# Design review: a nanobody against an LTD domain-containing protein

Target, an LTD domain-containing protein (possibly one domain of a longer chain): MAARVINLVVDQGVDFEATFTIQNQNASALNLTGYTAEAKMRKHPAATKYYPFVISFPNRLAGQCKVAFASTATAAIEGGRYVYDLVLTSPNSYKTKPIQGNVLVVPGVS

Starting nanobody, 113 residues: QVQLVESGGGLVQPGRSLRLSCAASGYTLSNSVMAWYRQAPGKQRELVASILDGGIINYADSVKGRFTISRDNGKNTVYLQMNSLKPEDTAVYYCNVPFENYWGQGTQVTVSS

Binder residues are numbered sequentially along the chain shown, not by an antibody scheme. Every structure and outcome below is a computed estimate, not a measurement, and would need experimental confirmation.

## The site

The target offers a mostly nonpolar strand surface (Leu8, Val9, Phe16, Ala18, Phe20) with polar and charged residues around it: Asn7, Asp11, Asp15, Glu17 and Arg81. A second stretch, Asn102 to Leu104, lies within reach of the binder's CDR3.

In the starting model, the binder's CDR2 covers much of the strand surface. Its Leu52 rests on Leu8, Val9 and Phe16, and its Ile56 on Ala18 and Phe20. Asp53 contacts Ile6 and Asn7 and hydrogen-bonds to Asn7, including its backbone. The side chain of Asn58 hydrogen-bonds to the backbone of Glu17 and also touches Phe16. In CDR1, Val33 meets Asn7 and Val9. In CDR3, Pro98 meets Val9, while Phe99 reaches Asn7, Leu8, Val9 and Asn102 to Leu104, its own backbone hydrogen-bonding to Arg81. From the framework, Tyr37 hydrogen-bonds to Asp11, Leu47 touches Asp11, Gln44 touches Val109, and Asp61 sits near the like-charged Asp15.

Each step below is compared with the parent, the best design at that point.

## Step 1: Leu52Phe + Gly55Asp + Ile56Val

All three substitutions fell in CDR2. Leu52 covered target Leu8, Val9 and Phe16, and Ile56 covered Ala18 and Phe20. Gly55 had no steady contact. The set put an aromatic ring at 52, an acid at 55 and a slightly smaller nonpolar side chain at 56.

Compared with the parent, the variant was predicted to be worse, so the starting design stayed the parent. No reliable placement emerged for the new side chains. Phenylalanine is bulkier than leucine and may not have been accommodated beside these neighbors, though the contacts cannot confirm that.

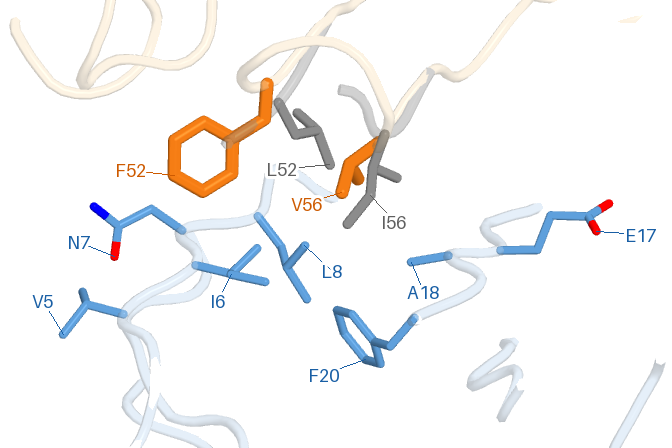
Close-up of Leu52Phe and Ile56Val laid onto the earlier design's pose, with the old side chains gray, the new ones orange and target residues including Leu8, Glu17, Ala18 and Phe20 blue. Throughout, dashed lines are the polar contacts of just the one model drawn; the text goes by what most predictions agree on, which may be fewer bonds.

## Step 2: Leu52Tyr + Ile56Val + Glu100Ser

Position 52 received tyrosine, an aromatic ring with a hydroxyl, in place of the leucine on Leu8, Val9 and Phe16. Ile56, on Ala18 and Phe20, again became valine. In CDR3, Glu100, which had no steady target contact, became a small, uncharged serine.

Within the binding region, this combination was predicted to disfavor binding to the target, and the parent was kept. The new side chains could not be placed with confidence. One plausible cost is the tyrosine hydroxyl, a polar group brought to a largely nonpolar patch.

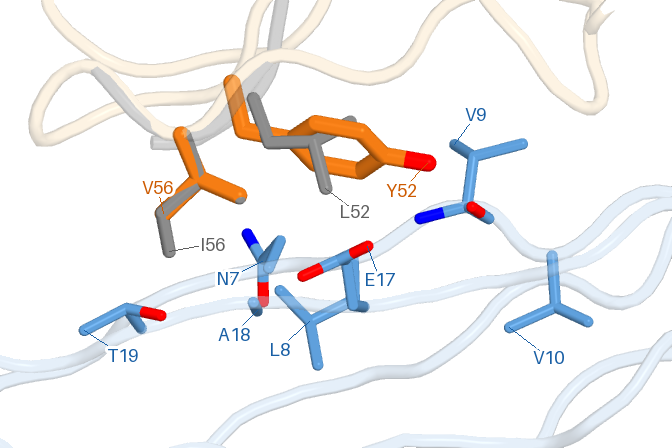
Close-up of Leu52Tyr and Ile56Val laid onto the earlier design's pose, with target residues including Leu8, Val9, Ala18 and Thr19.

## Step 3: Leu52Tyr + Asp53Asn + Ile56Val

The tyrosine at 52 and valine at 56 were tried again, now with Asp53Asn. Asp53 touched target Ile6 and Asn7 and hydrogen-bonded to Asn7. Asparagine is similar in size and still polar, but carries no charge.

The predicted binding call was weakened relative to the parent, which remained in place. The model gave no dependable contacts for the three new residues. The result is consistent with tyrosine suiting position 52 poorly, but the shared Ile56Val and the change at 53 keep that from being isolated.

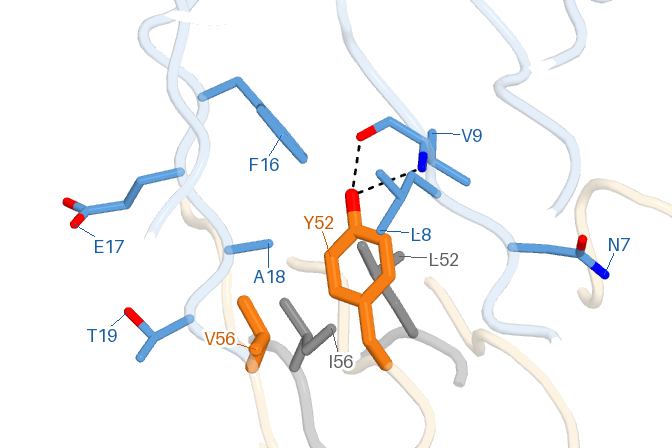
Close-up of Leu52Tyr and Ile56Val, with target residues including Leu8, Val9, Phe16 and Ala18.

## Step 4: Val33Thr + Asp53Glu + Pro98Arg

This step touched all three CDRs. Val33, against target Asn7 and Val9, became threonine, similar in size but more polar. Asp53, the hydrogen-bonding partner of Asn7, became the longer acid glutamate. Pro98, against Val9, became a long, positively charged arginine.

Binding to the target was predicted to show a loss relative to the parent, and nothing was carried forward. None of the replacements settled into a trustworthy position. Placing a charged arginine where proline had met nonpolar Val9 may have been unfavorable.

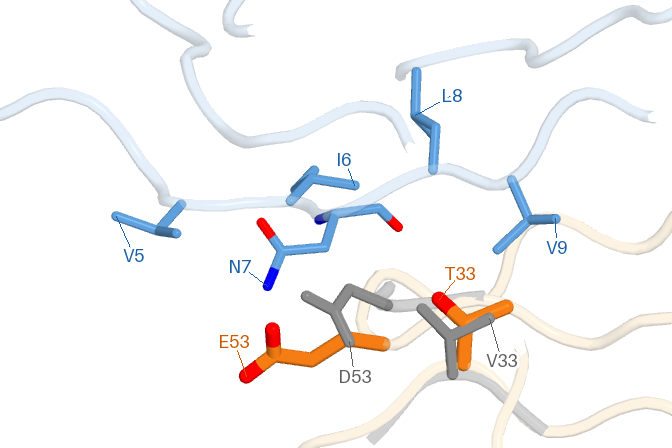
Close-up of Val33Thr and Asp53Glu laid onto the earlier design's pose, with target residues including Ile6, Asn7 and Val9.

## Step 5: Asp53Leu + Pro98Asp + Phe99Leu

Asp53, in contact with Ile6 and Asn7, became nonpolar leucine. Pro98, on Val9, became aspartate. Phe99, which reached Asn7, Leu8, Val9 and the Asn102 to Leu104 stretch, became leucine, which is nonpolar but has no ring.

The variant was predicted to be worse than the parent, which stood. Its new contacts could not be resolved. Leucine at 53 cannot hydrogen-bond through its side chain as aspartate did with Asn7, which may be part of the loss.

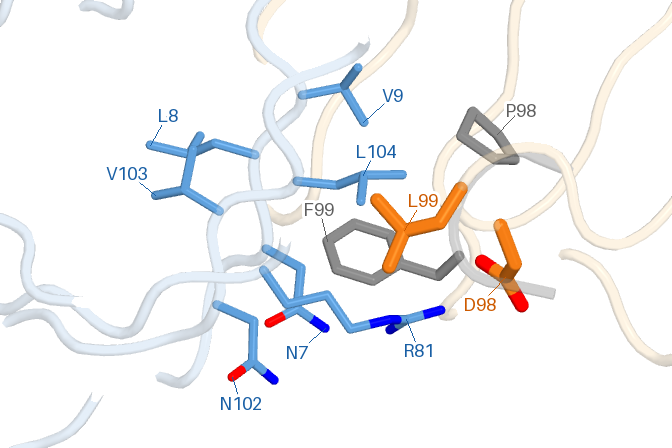
Close-up of Pro98Asp and Phe99Leu laid onto the earlier design's pose, with target residues including Val9, Arg81, Asn102 and Leu104.

## Step 6: Leu52Thr + Asp53Leu + Phe99Leu

The leucines at 53 and 99 returned, replacing the Asn7 partner and the broad CDR3 contact. This time Pro98 was untouched, and Leu52, on Leu8, Val9 and Phe16, became threonine.

This set was predicted to disfavor binding to the target, leaving the parent unchanged. Again there was no clear placement to read. Threonine is smaller and more polar than leucine, so it probably offers less to the nonpolar patch.

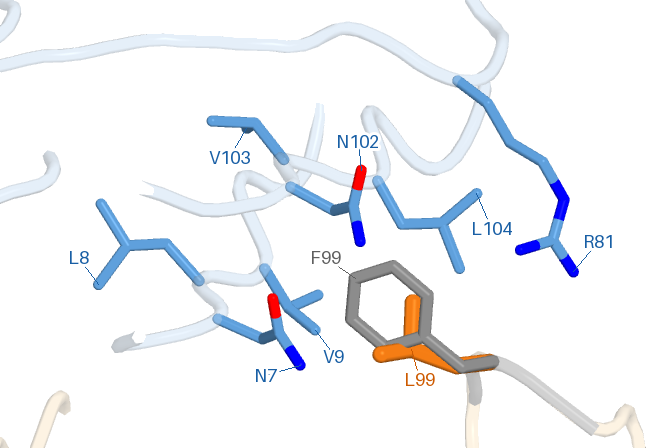
Close-up of Phe99Leu laid onto the earlier design's pose, with target residues including Leu8, Arg81, Val103 and Leu104.

## Step 7: Val33Leu + Asp53Tyr + Pro98Leu

Val33, on Asn7 and Val9, became the larger leucine. Asp53, on Ile6 and Asn7, became tyrosine, which is much bigger and uncharged but still able to hydrogen-bond. Pro98, on Val9, became leucine.

The predicted call was weakened relative to the parent, and the parent was retained. The contacts of the new side chains remained uncertain. Extra bulk, especially tyrosine in place of aspartate, may have been hard to fit.

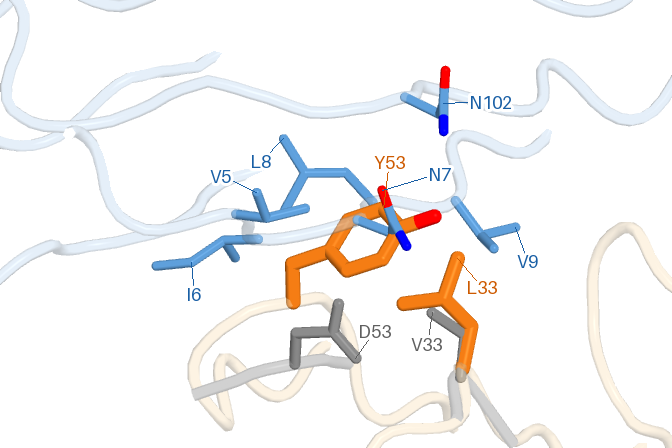
Close-up of Val33Leu and Asp53Tyr laid onto the earlier design's pose, with target residues including Ile6, Asn7 and Val9.

## Step 8: Leu52Met + Asp53Ser + Gly54Asn

Leu52, over Leu8, Val9 and Phe16, became methionine, a flexible nonpolar side chain. Asp53, bonded to Asn7, became serine, small and uncharged. Gly54, which only grazed target Arg4, became asparagine.

Binding to the target was predicted to show a loss relative to the parent, so the starting design still led. No firm picture of the new contacts was available. Asparagine adds a side chain where glycine had none, a possible source of crowding.

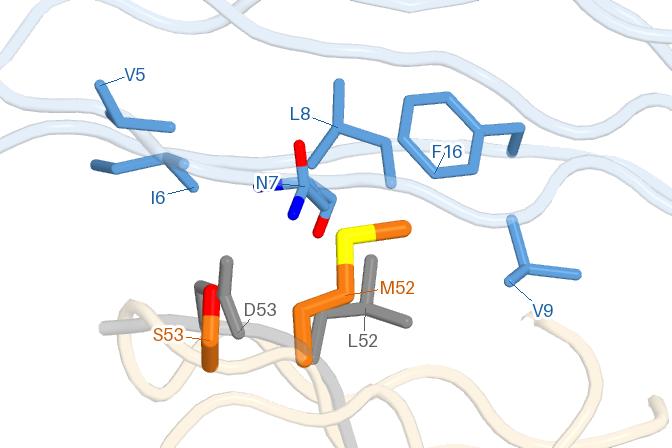
Close-up of Leu52Met and Asp53Ser laid onto the earlier design's pose, with target residues including Ile6, Asn7, Leu8 and Phe16.

## Step 9: Leu52Met + Asp53Ser + Ile57Thr

Methionine at 52 and serine at 53 were tried again, replacing the same contacts with Leu8, Val9 and Phe16 and with Ile6 and Asn7. Gly54 now stayed, and Ile57, which had no steady target contact, became the more polar threonine.

The variant was predicted to be far better than the parent and became the new parent. Met52 kept Leu8 and Phe16 but not Val9. Ser53 met Val5, Ile6 and Asn7 only lightly, without the earlier hydrogen bonds, and Phe99 lost Val9. Thr57 gained a light contact with Glu17, a polar pairing that may help. The contacts are otherwise thinner and do not explain so large a gain. This step differs from step 8 only in keeping Gly54 and changing Ile57, so the contrast lies there.

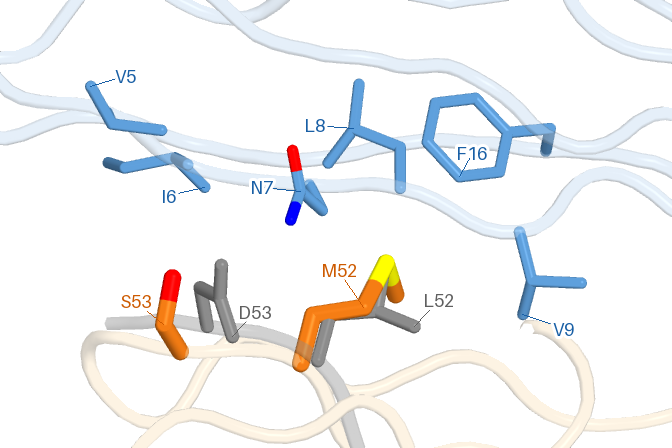
Close-up of Leu52Met and Asp53Ser, with target residues including Ile6, Asn7, Leu8 and Phe16.

## Step 10: Ser50Thr + Ser53Arg + Phe99Asp

Starting from the step 9 design, Ser50, which lightly met Val9, became the slightly larger threonine. Ser53, lightly placed near Val5, Ile6 and Asn7, became arginine. Phe99, on Asn7, Leu8 and Asn102 to Leu104, became aspartate.

This combination was predicted to disfavor binding strongly, and the step 9 design remained the parent. Its side chains had no settled placement. Aspartate swaps a large nonpolar ring for a charge beside Leu8, Val103 and Leu104, a likely mismatch.

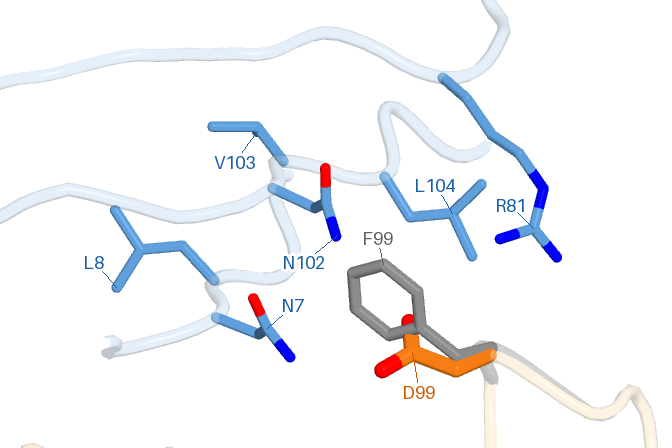
Close-up of Phe99Asp laid onto the earlier design's pose, with target residues including Leu8, Arg81, Val103 and Leu104.

## Step 11: Met52Phe + Gly55Asp + Ile56Val

Met52, on Leu8 and Phe16, became phenylalanine. Gly55, still without a steady contact, became aspartate, and Ile56, on Ala18 and Phe20, became valine. These are the residues introduced in step 1, now beside Ser53 and Thr57.

The predicted call was improved relative to the parent, and all three substitutions were carried forward. Phe52 covered Leu8, Val9, Phe16 and Ala18, and Val56 kept Ala18 and Phe20. Asp55 still had no steady contact. Elsewhere, the binder's Lys64 formed a salt bridge with Glu17, and Phe99 regained Val9 but lost Val103. The broader nonpolar contact of Phe52 is a reasonable, though not isolated, explanation.

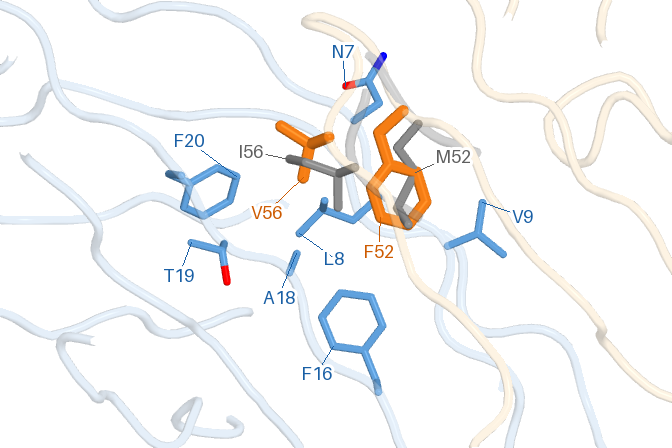
Close-up of Met52Phe and Ile56Val, with target residues including Leu8, Val9, Phe16, Ala18 and Phe20.

## Step 12: Val33Trp + Phe52Ser + Phe99Trp

Val33, against Asn7 and Val9, became tryptophan, a much larger aromatic. Phe52, across Leu8, Val9, Phe16 and Ala18, became serine. Phe99, on Asn7, Val9, Asn102 and Leu104, also became tryptophan.

Binding to the target was predicted to show a large loss relative to the parent, which was kept. The replacements could not be located reliably. Serine is too small and polar to replace the nonpolar surface of Phe52, which probably contributed.

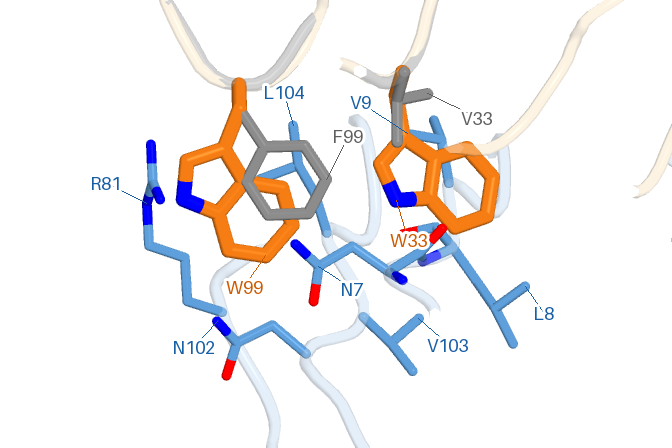
Close-up of Val33Trp and Phe99Trp laid onto the earlier design's pose, with target residues including Asn7, Val9, Asn102 and Leu104.

## Step 13: Val33Ala + Ser53His + Phe99Tyr

Val33, on Asn7 and Val9, was cut back to alanine. Ser53, lightly touching Val5, Ile6 and Asn7, became the larger, ring-bearing histidine. Phe99, on Asn7, Val9, Asn102 and Leu104, became tyrosine, which adds a hydroxyl.

The variant was predicted to be far worse than the parent, and none of it was kept. The model left the new contacts unsettled. Alanine offers less nonpolar surface to Val9 than valine does, one possible contributor among three.

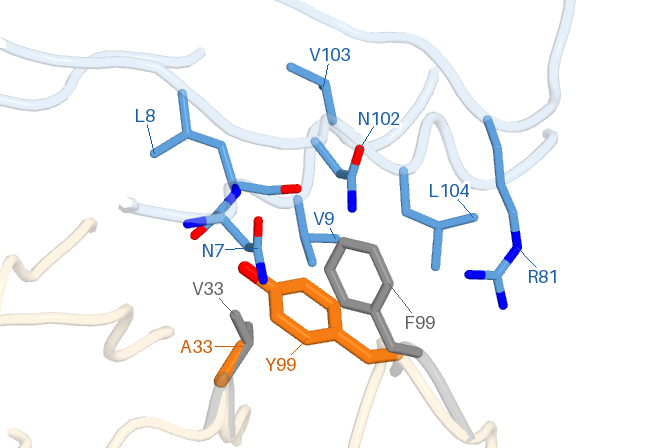
Close-up of Val33Ala and Phe99Tyr laid onto the earlier design's pose, with target residues including Asn7, Val9, Asn102 and Leu104.

## Step 14: Phe52Asp + Ser53Thr + Asn58Ile

Phe52, on Leu8, Val9, Phe16 and Ala18, became aspartate. Ser53, near Val5, Ile6 and Asn7, became threonine. Asn58, which touched Phe16 and hydrogen-bonded to the backbone of Glu17, became isoleucine.

Within the binding region, this set was predicted to disfavor binding strongly, and the parent held. No contacts could be assigned with confidence. A negative charge at 52 would face a nonpolar patch, a probable penalty.

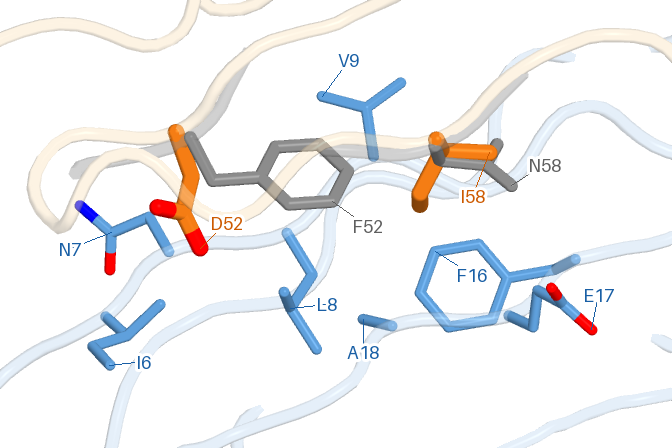
Close-up of Phe52Asp and Asn58Ile laid onto the earlier design's pose, with target residues including Leu8, Val9, Phe16 and Glu17.

## Step 15: Ser53Thr + Val56Trp + Phe99Trp

Threonine at 53 appeared again, replacing the serine near Val5, Ile6 and Asn7. Val56, on Ala18 and Phe20, became tryptophan, as did Phe99, on Asn7, Val9, Asn102 and Leu104.

The predicted call was greatly weakened relative to the parent, which did not change. The new side chains lacked a credible placement. Tryptophan is much larger than valine and larger than phenylalanine, so excess size is a plausible problem.

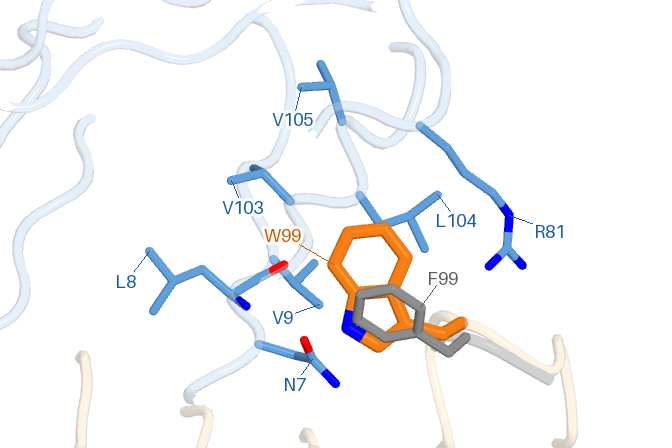
Close-up of Phe99Trp laid onto the earlier design's pose, with target residues including Leu8, Val9, Arg81 and Leu104.

## Step 16: Gly54Leu + Asn58Phe + Phe99Tyr

Gly54, just grazing Arg4, became leucine. Asn58, on Phe16 and the Glu17 backbone, became phenylalanine. Phe99, on Asn7, Val9, Asn102 and Leu104, became tyrosine.

Binding to the target was predicted to show a large loss relative to the parent, so the step 11 design stayed ahead. How the new residues would sit is unclear. Phenylalanine's side chain cannot make the hydrogen bond that asparagine made to the Glu17 backbone, a likely cost.

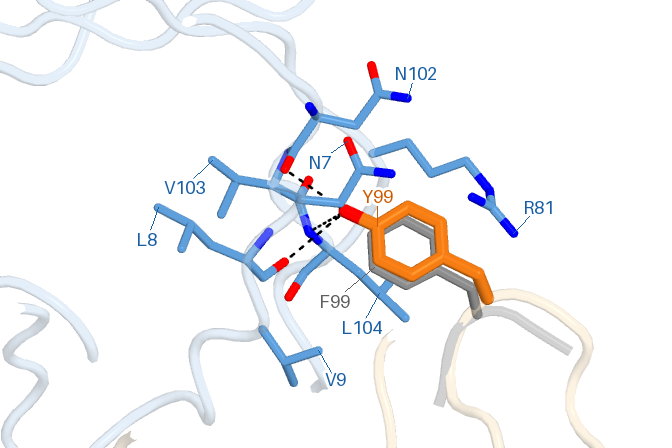
Close-up of Phe99Tyr, with target residues including Asn7, Val9, Asn102 and Leu104.

## Step 17: Val33Ile + Phe52Tyr + Pro98Ala

These were comparatively conservative substitutions. Val33, on Asn7 and Val9, became isoleucine, slightly larger. Phe52, on Leu8, Val9, Phe16 and Ala18, gained a hydroxyl as tyrosine. Pro98, on Val9, became the smaller alanine.

The variant was predicted to be far worse than the parent, and the substitutions were dropped. Their contacts could not be modelled confidently. The added hydroxyl at 52 may again be poorly matched to nonpolar neighbors, but the set does not isolate it.

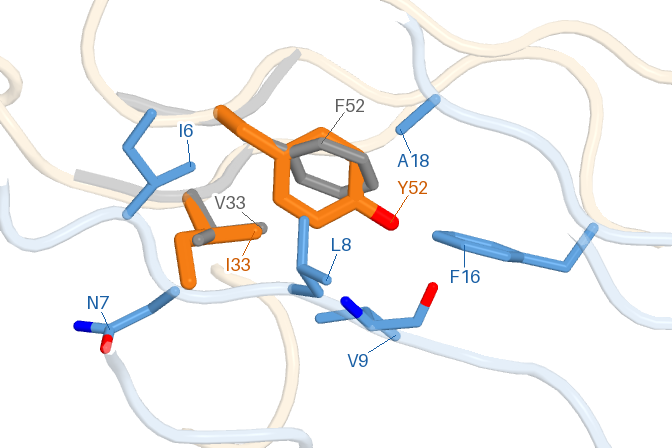
Close-up of Val33Ile and Phe52Tyr laid onto the earlier design's pose, with target residues including Asn7, Leu8, Val9 and Phe16.

## The resulting design

The step 11 design finished as the overall best, predicted to be far better than the start. It carries Leu52Phe, Asp53Ser, Gly55Asp, Ile56Val and Ile57Thr, and its modelled interface is only moderately confident.

Final nanobody: QVQLVESGGGLVQPGRSLRLSCAASGYTLSNSVMAWYRQAPGKQRELVASIFSGDVTNYADSVKGRFTISRDNGKNTVYLQMNSLKPEDTAVYYCNVPFENYWGQGTQVTVSS

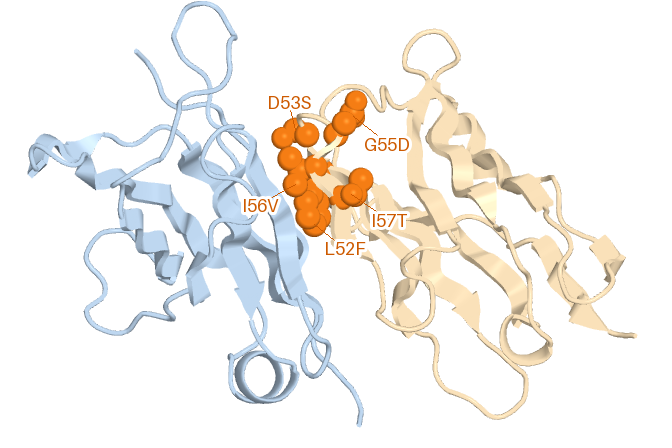
The whole final complex, with the target pale blue, the binder pale orange and the side chains that differ from the start shown as orange spheres.

## What this target wants from a binder

The predictions favor a nonpolar CDR2 centered on position 52, facing Leu8, Val9, Phe16 and Ala18. Phenylalanine did best there, but only in the right setting: it lost beside Asp53 and Ile57 and gained beside Ser53 and Thr57. Tyrosine, threonine, serine and aspartate all appeared in losing sets, so polar or charged groups at 52 look risky, though none was tested alone.

At 53, small, uncharged serine is favored, even though it gave up aspartate's hydrogen bonds to Asn7. It is not sufficient, since it also lost alongside Asn54. Larger or different side chains at 53 never appeared in a gain. Threonine at 57 is favored as part of the successful set, and glycine at 54 is the safer choice.

Valine at 56 suits Ala18 and Phe20 in the final setting, while tryptophan there came with a large loss. Asn58 is worth keeping for its side-chain hydrogen bond to the Glu17 backbone, because both nonpolar replacements fell in losing sets. Lys64 is worth keeping for its salt bridge with Glu17.

Beyond CDR2, the predictions favor keeping Val33, Pro98 and Phe99. Every replacement tried at these positions, whether smaller, larger, polar or charged, belonged to a losing set, although companion substitutions share the blame. Phe99 deserves particular care because it links the Asn7 and Val9 side of the site to Asn102 and Leu104.

Asp55 came along with a gain but made no steady contact, so its own value is unknown. Testing it singly, along with Ser53 and Thr57, would show which substitutions the improvement depends on.